# Changing a minibinder against Cyanovirin-N

The target is Cyanovirin-N from Morchella: MAGGGFSESSRNIHLVDGHRLRAECRNERGDYQASELNLNTCIGNLNGYLAWDTPNFSQTSQNIRLVENGTKIEATLLQVSGHHSAPQGIYLNDRIVNRNGCLHFIPHNEIR

The starting binder is: SRRERIEDLIEQIGRLFVALIELIEELYEYEDSSDPADKAYVRRLKRLIRRVIRHIRRHVERLIRVIREQ

Computed backbone of the complex, before any changes:
């Protein structure tokens, strides 16, 4: 269910260092251009829950990976108990869009 | 589908409530300590609790909107 996100207009979607989302995104000319978004600016760990509008998720995560053809991040998250959670996921298309060949995060206050 | 969106939101709300309950249980364990390190930890726990509550509210508001769509 990726009806307004970046993935349908992007290719070669991958992670660098567990938190840098990279893709080749189609621009208004129809050409694909490289773009990168640091997910630590917009995803965080709320005691075992991956949350938008919260920073630095990778600093308390293990086993970070992209699944479902680059549309979902999975990770195990450190909790206040000192234990890591079962794998948790978050769908990137919910808040990441392709804006003229550039990856862009949509903050909560800009969602309609 | 609409049903799938509703089920996903309910699951997310449930996971946020579990996270909240664990934070509240941890808070109760430390809240009466006079140790300065524990007081700092309590302040961190309260901040996390506020963030989780905010996310629960947002998800509930989104759920209500999806339910009202026809």
């Amino acid at each position: 269910m990726a009806g307004g996100g970046f993935s349908e207009s992007s290719r070669n979607i991958h992670l660098v260092d567990g938190h840098r989302l990279r893709a080749e995104c189609r621009n208004e000319r129809g050409d694909y251009q490289a773009s990168e978004l640091n997910l630590n600016t917009c995803i965080g760990n709320l005691n075992g829950y991956l949350a938008w509008d919260t920073p630095n998720f990778s600093q308390t995560s293990q086993n970070i990976r992209l699944v479902e053809n680059g549309t979902k991040i999975e990770a195990t998250l450190l909790q206040v108990s000192g234990h890591h959670s079962a794998p948790q996921g978050i769908y990137l298309n919910d808040r990441i869009v392709n804006r003229n060949g550039c990856l862009h995060f949509i903050p909560h206050n800009e969602i309609r | 589908s609409r049903r799938e969106r509703i089920e996903d939101l309910i699951e997310q709300i449930g996971r946020l409530f579990v996270a909240l309950i664990e934070l509240i249980e941890e808070l109760y364990e430390y809240e009466d300590s006079s140790d300065p390190a524990d007081k700092a930890y309590v302040r961190r726990l309260k901040r996390l609790i506020r963030r989780v509550i905010r996310h629960i509210r947002r998800h509930v508001e989104r759920l209500i909107r999806v339910i009202r769509e026809q």

All structures and outcomes here are computed predictions, and none has been measured in an experiment.

## E26D/L45A

Is predicted binding gained or reduced with E26D/L45A?

Result: Greatly reduced. In the starting binder, E26 (helix 1) rests against target V80, and L45 (helix 2) grazes it. Both replacements are shorter and may uncover that valine, but the variant has no reliable modelled placement to confirm this.

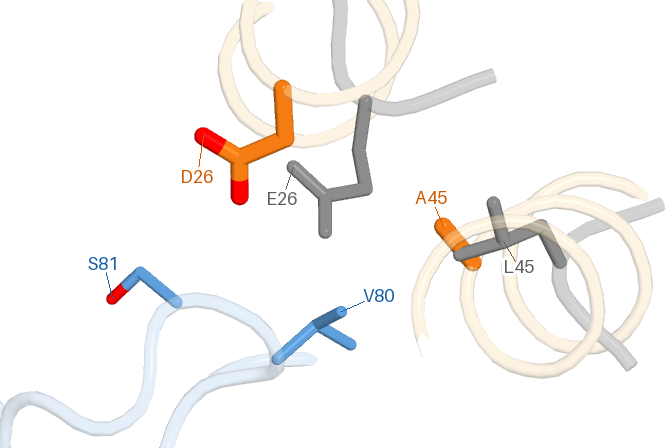
E26D/L45A near target V80 and S81, with old side chains gray, new ones orange and target residues blue. In every panel, a dashed line is a polar contact in that particular model; the discussion ignores those that don't recur across predictions.

## E22G/E69Q

Is E22G/E69Q bad news for predicted binding?

Result: No, it rises. Binder E22, on helix 1, hydrogen-bonds to target N47 and Q79, whereas glycine only brushes N47 and V80. Position 69 makes no lasting contact either way. Removing a side chain may ease the fit, though neither change is tested alone. Both are carried forward.

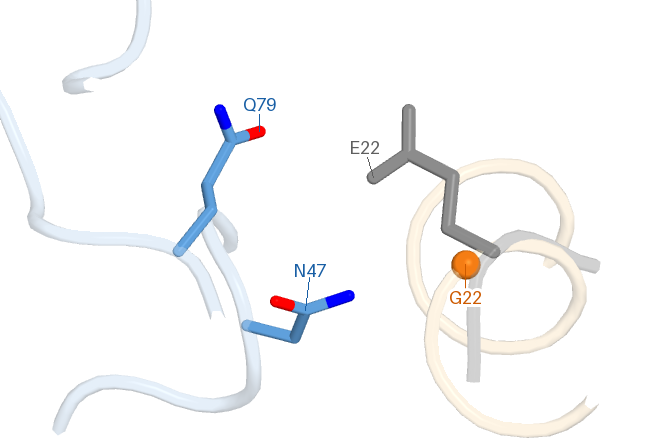
E22G beside target N47 and Q79.

## E26Y/R58Q

Would E26Y/R58Q be expected to raise or lower binding relative to the best design so far?

Result: Lower it, most likely. Binder Y26 keeps contact with target V80 and adds S81. On helix 2, Q58 still lies against target H108 but loses arginine's hydrogen bond to it and salt bridge to target D53, possibly outweighing tyrosine's added contact.

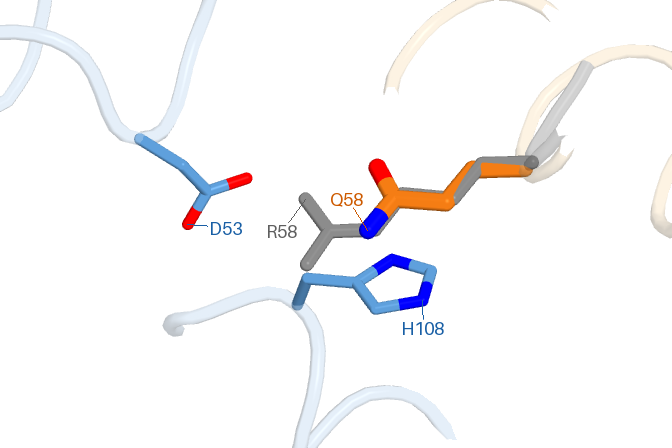
R58Q beside target D53 and H108.

## Q12M/R15K

Does Q12M/R15K weaken or strengthen the modelled grip?

Result: It weakens it. On helix 1, M12 gives up glutamine's hydrogen bond to target Y49 and merely skims L50. K15 stays against Y49 but loses arginine's bond to target Q88. Binder L16 also slips off Y49, so the cost may extend beyond the changed residues.

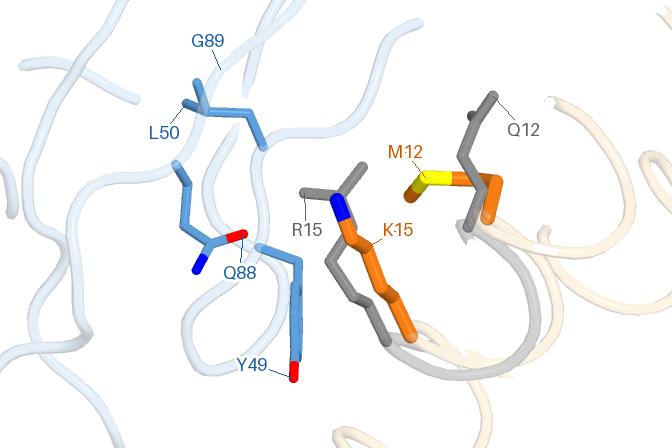
Q12M/R15K near target Y49, L50, Q88 and G89.

## R44F/R58W

Would R44F/R58W hurt the binder's predicted hold?

Result: No, it would improve it. Binder W58 trades arginine's salt bridge and hydrogen bond for packing against target D53 and H108, where its broad ring plausibly fits well. Position 44 has no lasting contact before or after, but cannot be ruled out as a contributor. Both changes join the best design so far.

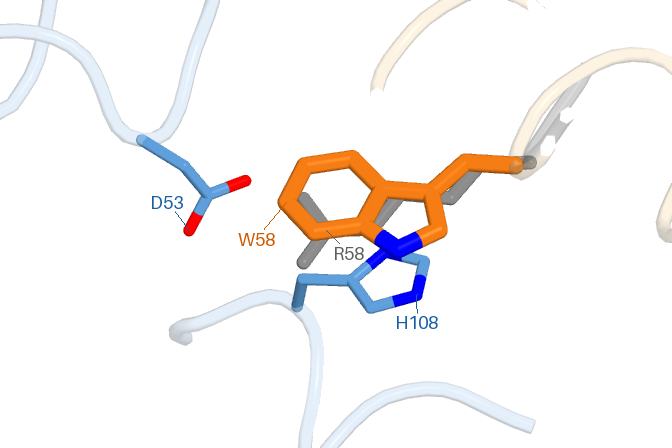
R58W beside target D53 and H108.

## L16I/G22S

Does predicted binding rise or fall with L16I/G22S?

Result: It falls. Binder I16 meets target Y49 as leucine does, while S22 brushes target N47 but no longer V80. Isoleucine's branching near the backbone or serine's added bulk may disturb the fit, though the contacts reveal little.

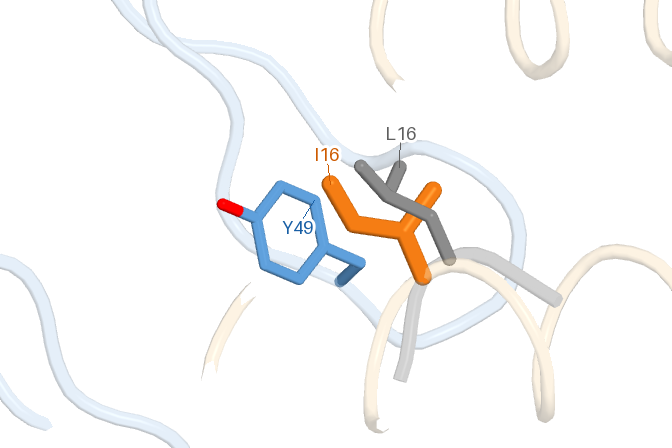
L16I beside target Y49.

## L23F/W58L

Does L23F/W58L spell trouble for predicted binding?

Result: Yes, it suffers badly. Binder L23, on helix 1, sits against target N47 and V80, and W58 covers target D53 and H108. Phenylalanine may crowd the first site and leucine underfill the second, but the modelled arrangement is too uncertain to tell.

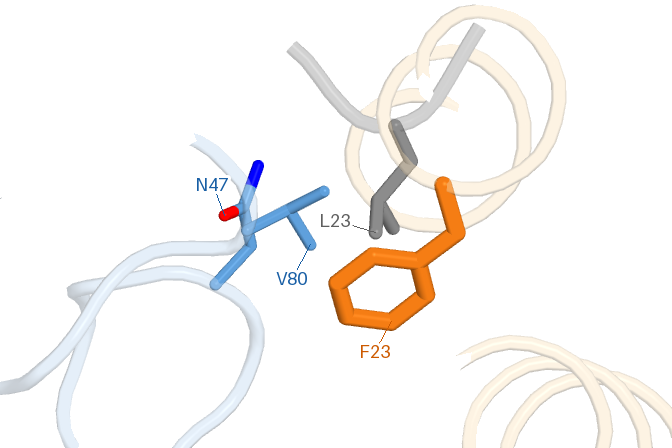
L23F beside target N47 and V80.

## E26D/V52I

Should E26D/V52I be expected to raise or lower binding?

Result: Lower it, most likely. The shorter D26 only just reaches target V80, while I52, on helix 2, keeps valine's contact with target L46. Binder F44 and L48 gain packing against V80 and L46 respectively, apparently without compensating.

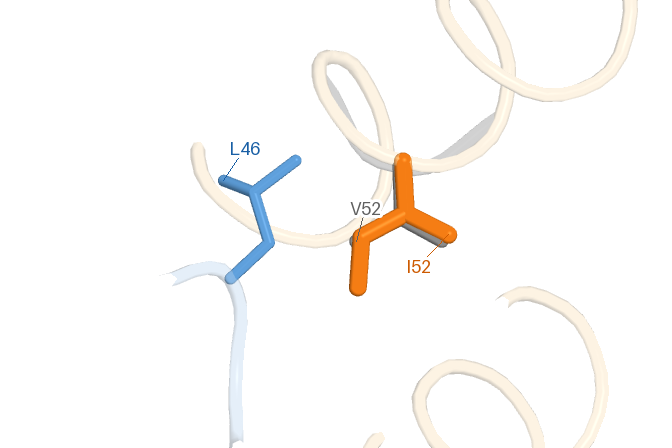
V52I beside target L46.

## A19Y/G22Y

Is the modelled grip weaker or stronger with A19Y/G22Y?

Result: Much weaker. Binder A19, on helix 1, nestles against target N47 and makes a backbone hydrogen bond to it. Y19 contacts target L46 and N47 without that bond, and Y22 reaches V80. Binder L23 loses both its partners, suggesting that the rings push the helix out of place.

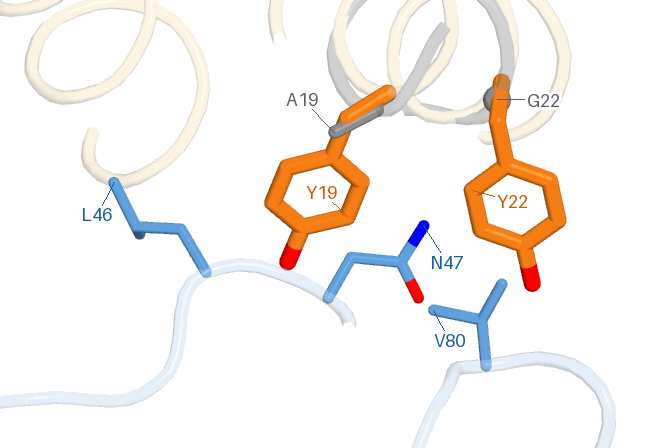
A19Y/G22Y near target L46, N47 and V80, with the old binder laid onto the new pose.

## Q12F/R15D

Would Q12F/R15D harm predicted binding?

Result: No, it should hold about steady. Hydrogen bonds from binder positions 12 and 59 to target Y49 disappear, as does the one from 15 to Q88. F12 settles against target A51, D15 stays against Y49, and binder V18 and A19 replace L16 there. New packing may offset the losses. The changes are not kept.

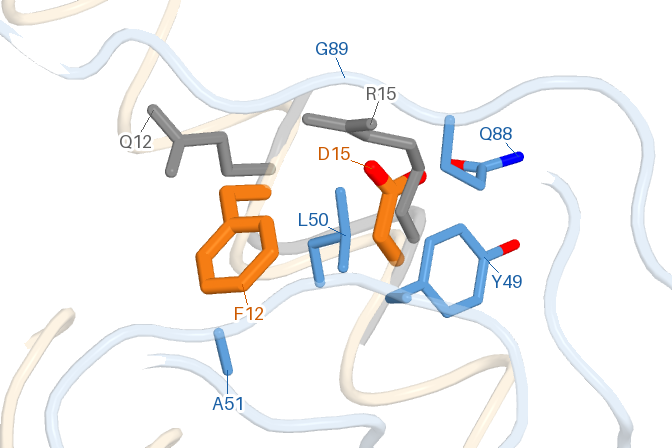
Q12F/R15D near target Y49, L50, A51, Q88 and G89.

## L16V/A19V

Is computed binding gained or reduced with L16V/A19V?

Result: Reduced. Binder V16 still meets target Y49, but V19 loses the backbone hydrogen bond to target N47 and only skims L46, N47 and Y49. Even valine may be too bulky for alanine's close approach.

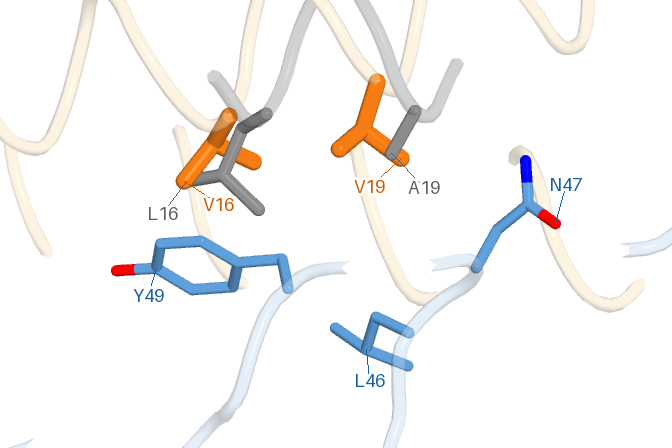
L16V/A19V near target L46, N47 and Y49.

## A19N/H55I

Is A19N/H55I bad news for the modelled interaction?

Result: Yes, it suffers greatly. Binder N19 hydrogen-bonds to the backbone of target L46 and N47. On helix 2, however, I55 cannot make histidine's bond to the target W52 backbone and only grazes L46 and A51, where histidine fits closely. Binder W58 also loses target D53, and binder D8 nears the like-charged target D94.

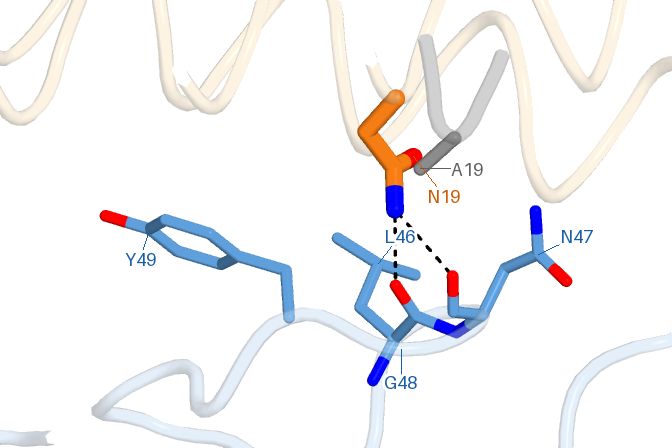
A19N near target L46, N47, G48 and Y49.

## G22N/Y41I

Would G22N/Y41I be expected to raise or lower affinity?

Result: Lower it sharply, most likely. Binder N22 brushes target N47 and Q79, and I41 loses tyrosine's faint contact with target V80. Binder R62 ends up near target R95, which may add repulsion, but these small shifts hardly explain so large a drop.

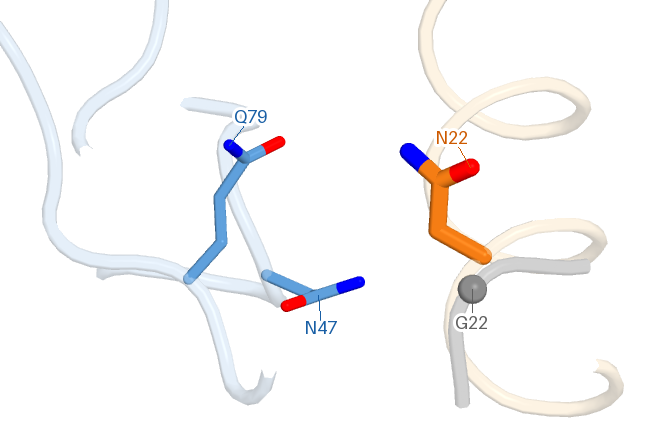
G22N beside target N47 and Q79.

## Q12M/R62Y

Does Q12M/R62Y loosen or tighten the predicted grip?

Result: It loosens it greatly. Binder M12 makes no lasting contact, and Y62, like arginine, only skims target R112. Target Y49 loses hydrogen bonds from binder positions 12 and 59 and contact with L16. Q12F/R15D tolerates those same losses, perhaps because phenylalanine supplies packing that methionine does not.

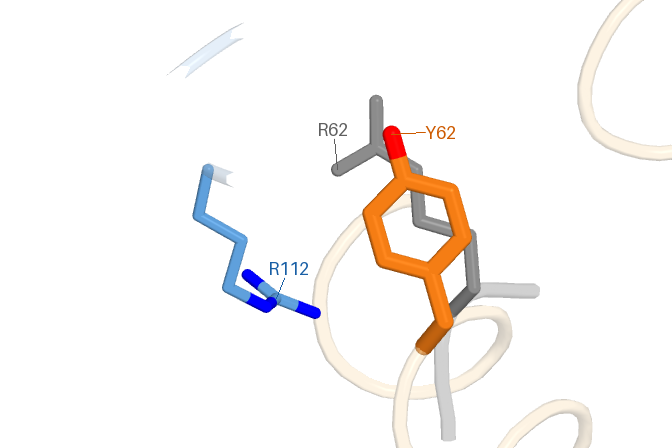
R62Y beside target R112.

## R15L/V52A

Would R15L/V52A hurt the modelled hold on the target?

Result: No, it should stay about level. Binder L15 remains against target Y49 without arginine's bond to Q88, and A52 retains only a light touch on target L46. That bond and valine's full bulk both appear dispensable in this pairing. Neither change is kept.

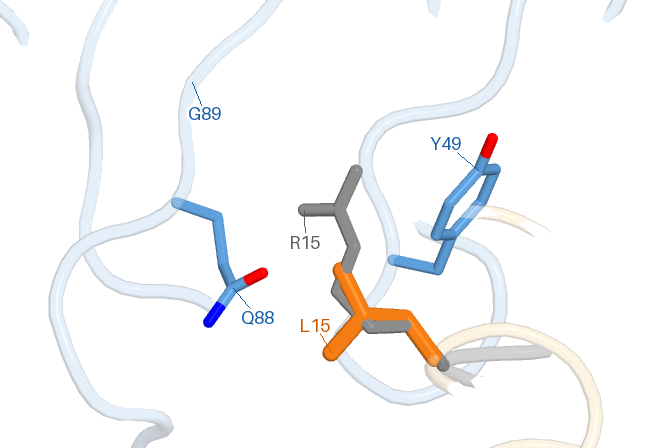
R15L near target Y49, Q88 and G89.

## L23F/L45H

Does predicted binding go up or down with L23F/L45H?

Result: Far down. Binder L23 and L45 both border target V80, with L23 also meeting N47. A larger ring and a polar histidine may suit this spot poorly, but no dependable bound structure emerges to show why.

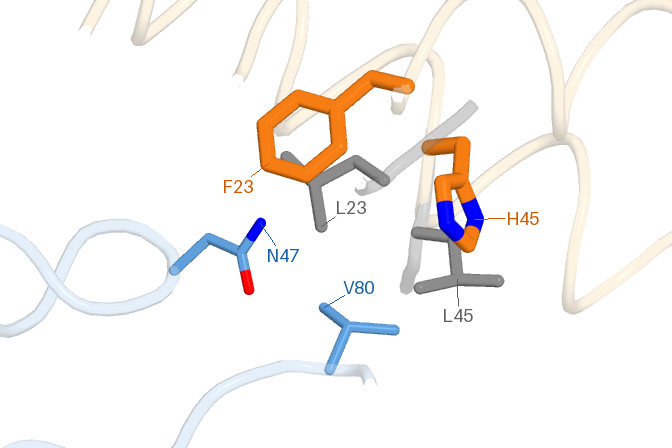
L23F/L45H near target N47 and V80.

## S34G/R51I

Is S34G/R51I a problem for predicted binding?

Result: No, it is roughly neutral. Binder position 34 lies in a loop without lasting target contact. On helix 2, I51 meets target L46 as arginine does, suggesting that nonpolar contact matters more here than charge. The best design so far stands.

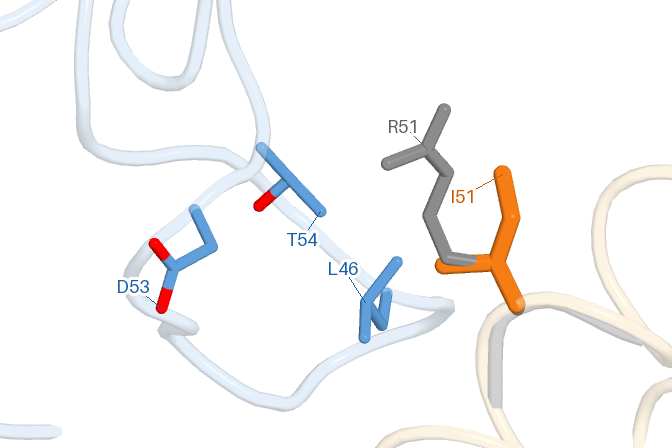
R51I near target L46, D53 and T54.

## L23F/L48A

Is L23F/L48A expected to raise or lower binding?

Result: Lower it, most likely. Binder F23 keeps target N47 and V80 and adds L46, which A48 no longer brushes as leucine does. Binder A19 loses its packing against N47, hinting that the ring crowds a close fit.

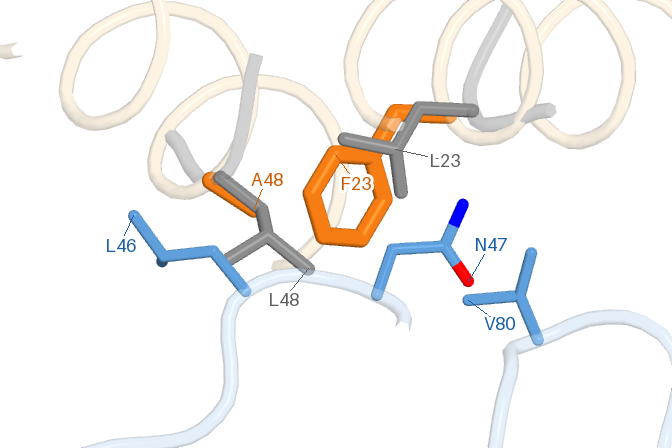
L23F/L48A near target L46, N47 and V80.

## L45F/R51M

Does L45F/R51M weaken or strengthen the computed grip?

Result: It weakens it. Binder F45 meets target V80 more fully than leucine, M51 keeps target L46 and adds T54, and binder H55 gains a hydrogen bond to T54. These added contacts leave the decline unexplained.

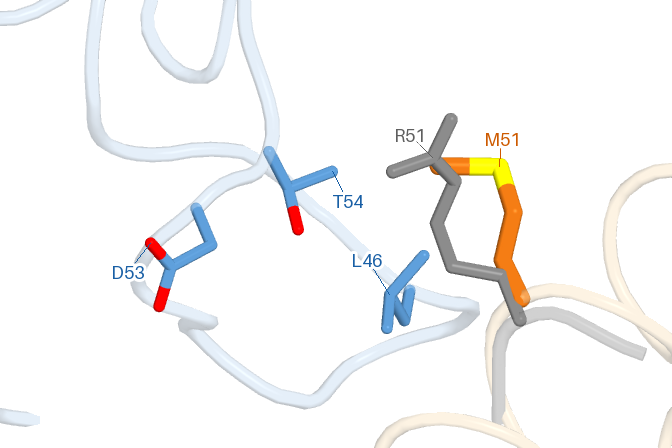
R51M near target L46, D53 and T54.

## What this target wants from a binder

The best design overall carries E22G/R44F/R58W/E69Q and is predicted to bind far better than the start, with a confidently modelled interface: SRRERIEDLIEQIGRLFVALIGLIEELYEYEDSSDPADKAYVRFLKRLIRRVIRHIRWHVERLIRVIRQQ

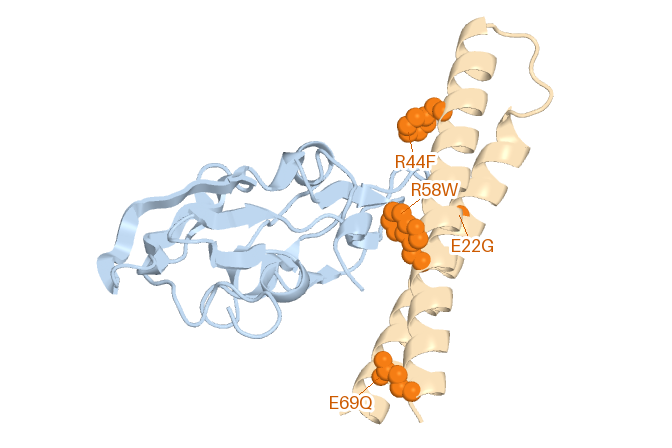
The final complex, with the target pale blue, the binder pale orange and side chains that differ from the start as orange spheres.

Every variant pairs two changes, so preferences at single positions are inferences.

On binder helix 1, the predictions favor small residues near target N47: alanine at 19 and glycine at 22. They favor leucine at 23 against N47 and V80, with glutamate at 26 also reaching V80. Binder Q12, R15 and L16 surround target Y49. Position 15 accepts leucine or aspartate in the pairings tried, so its bond to target Q88 seems optional.

On helix 2, the predictions favor histidine at 55, which lies against target L46 and A51 and hydrogen-bonds to the W52 backbone, and tryptophan at 58 over target D53 and H108. Binder positions 51 and 52 offer nonpolar contact to target L46 and tolerate some variation. Binder H59 and R65 add hydrogen bonds to target Y49 and the R112 backbone.

The predictions disfavor larger residues at binder positions 19 and 22, phenylalanine at 23, aspartate at 26, methionine at 12, and replacing H55 or shrinking W58. A close fit appears to matter more than simply adding contacts.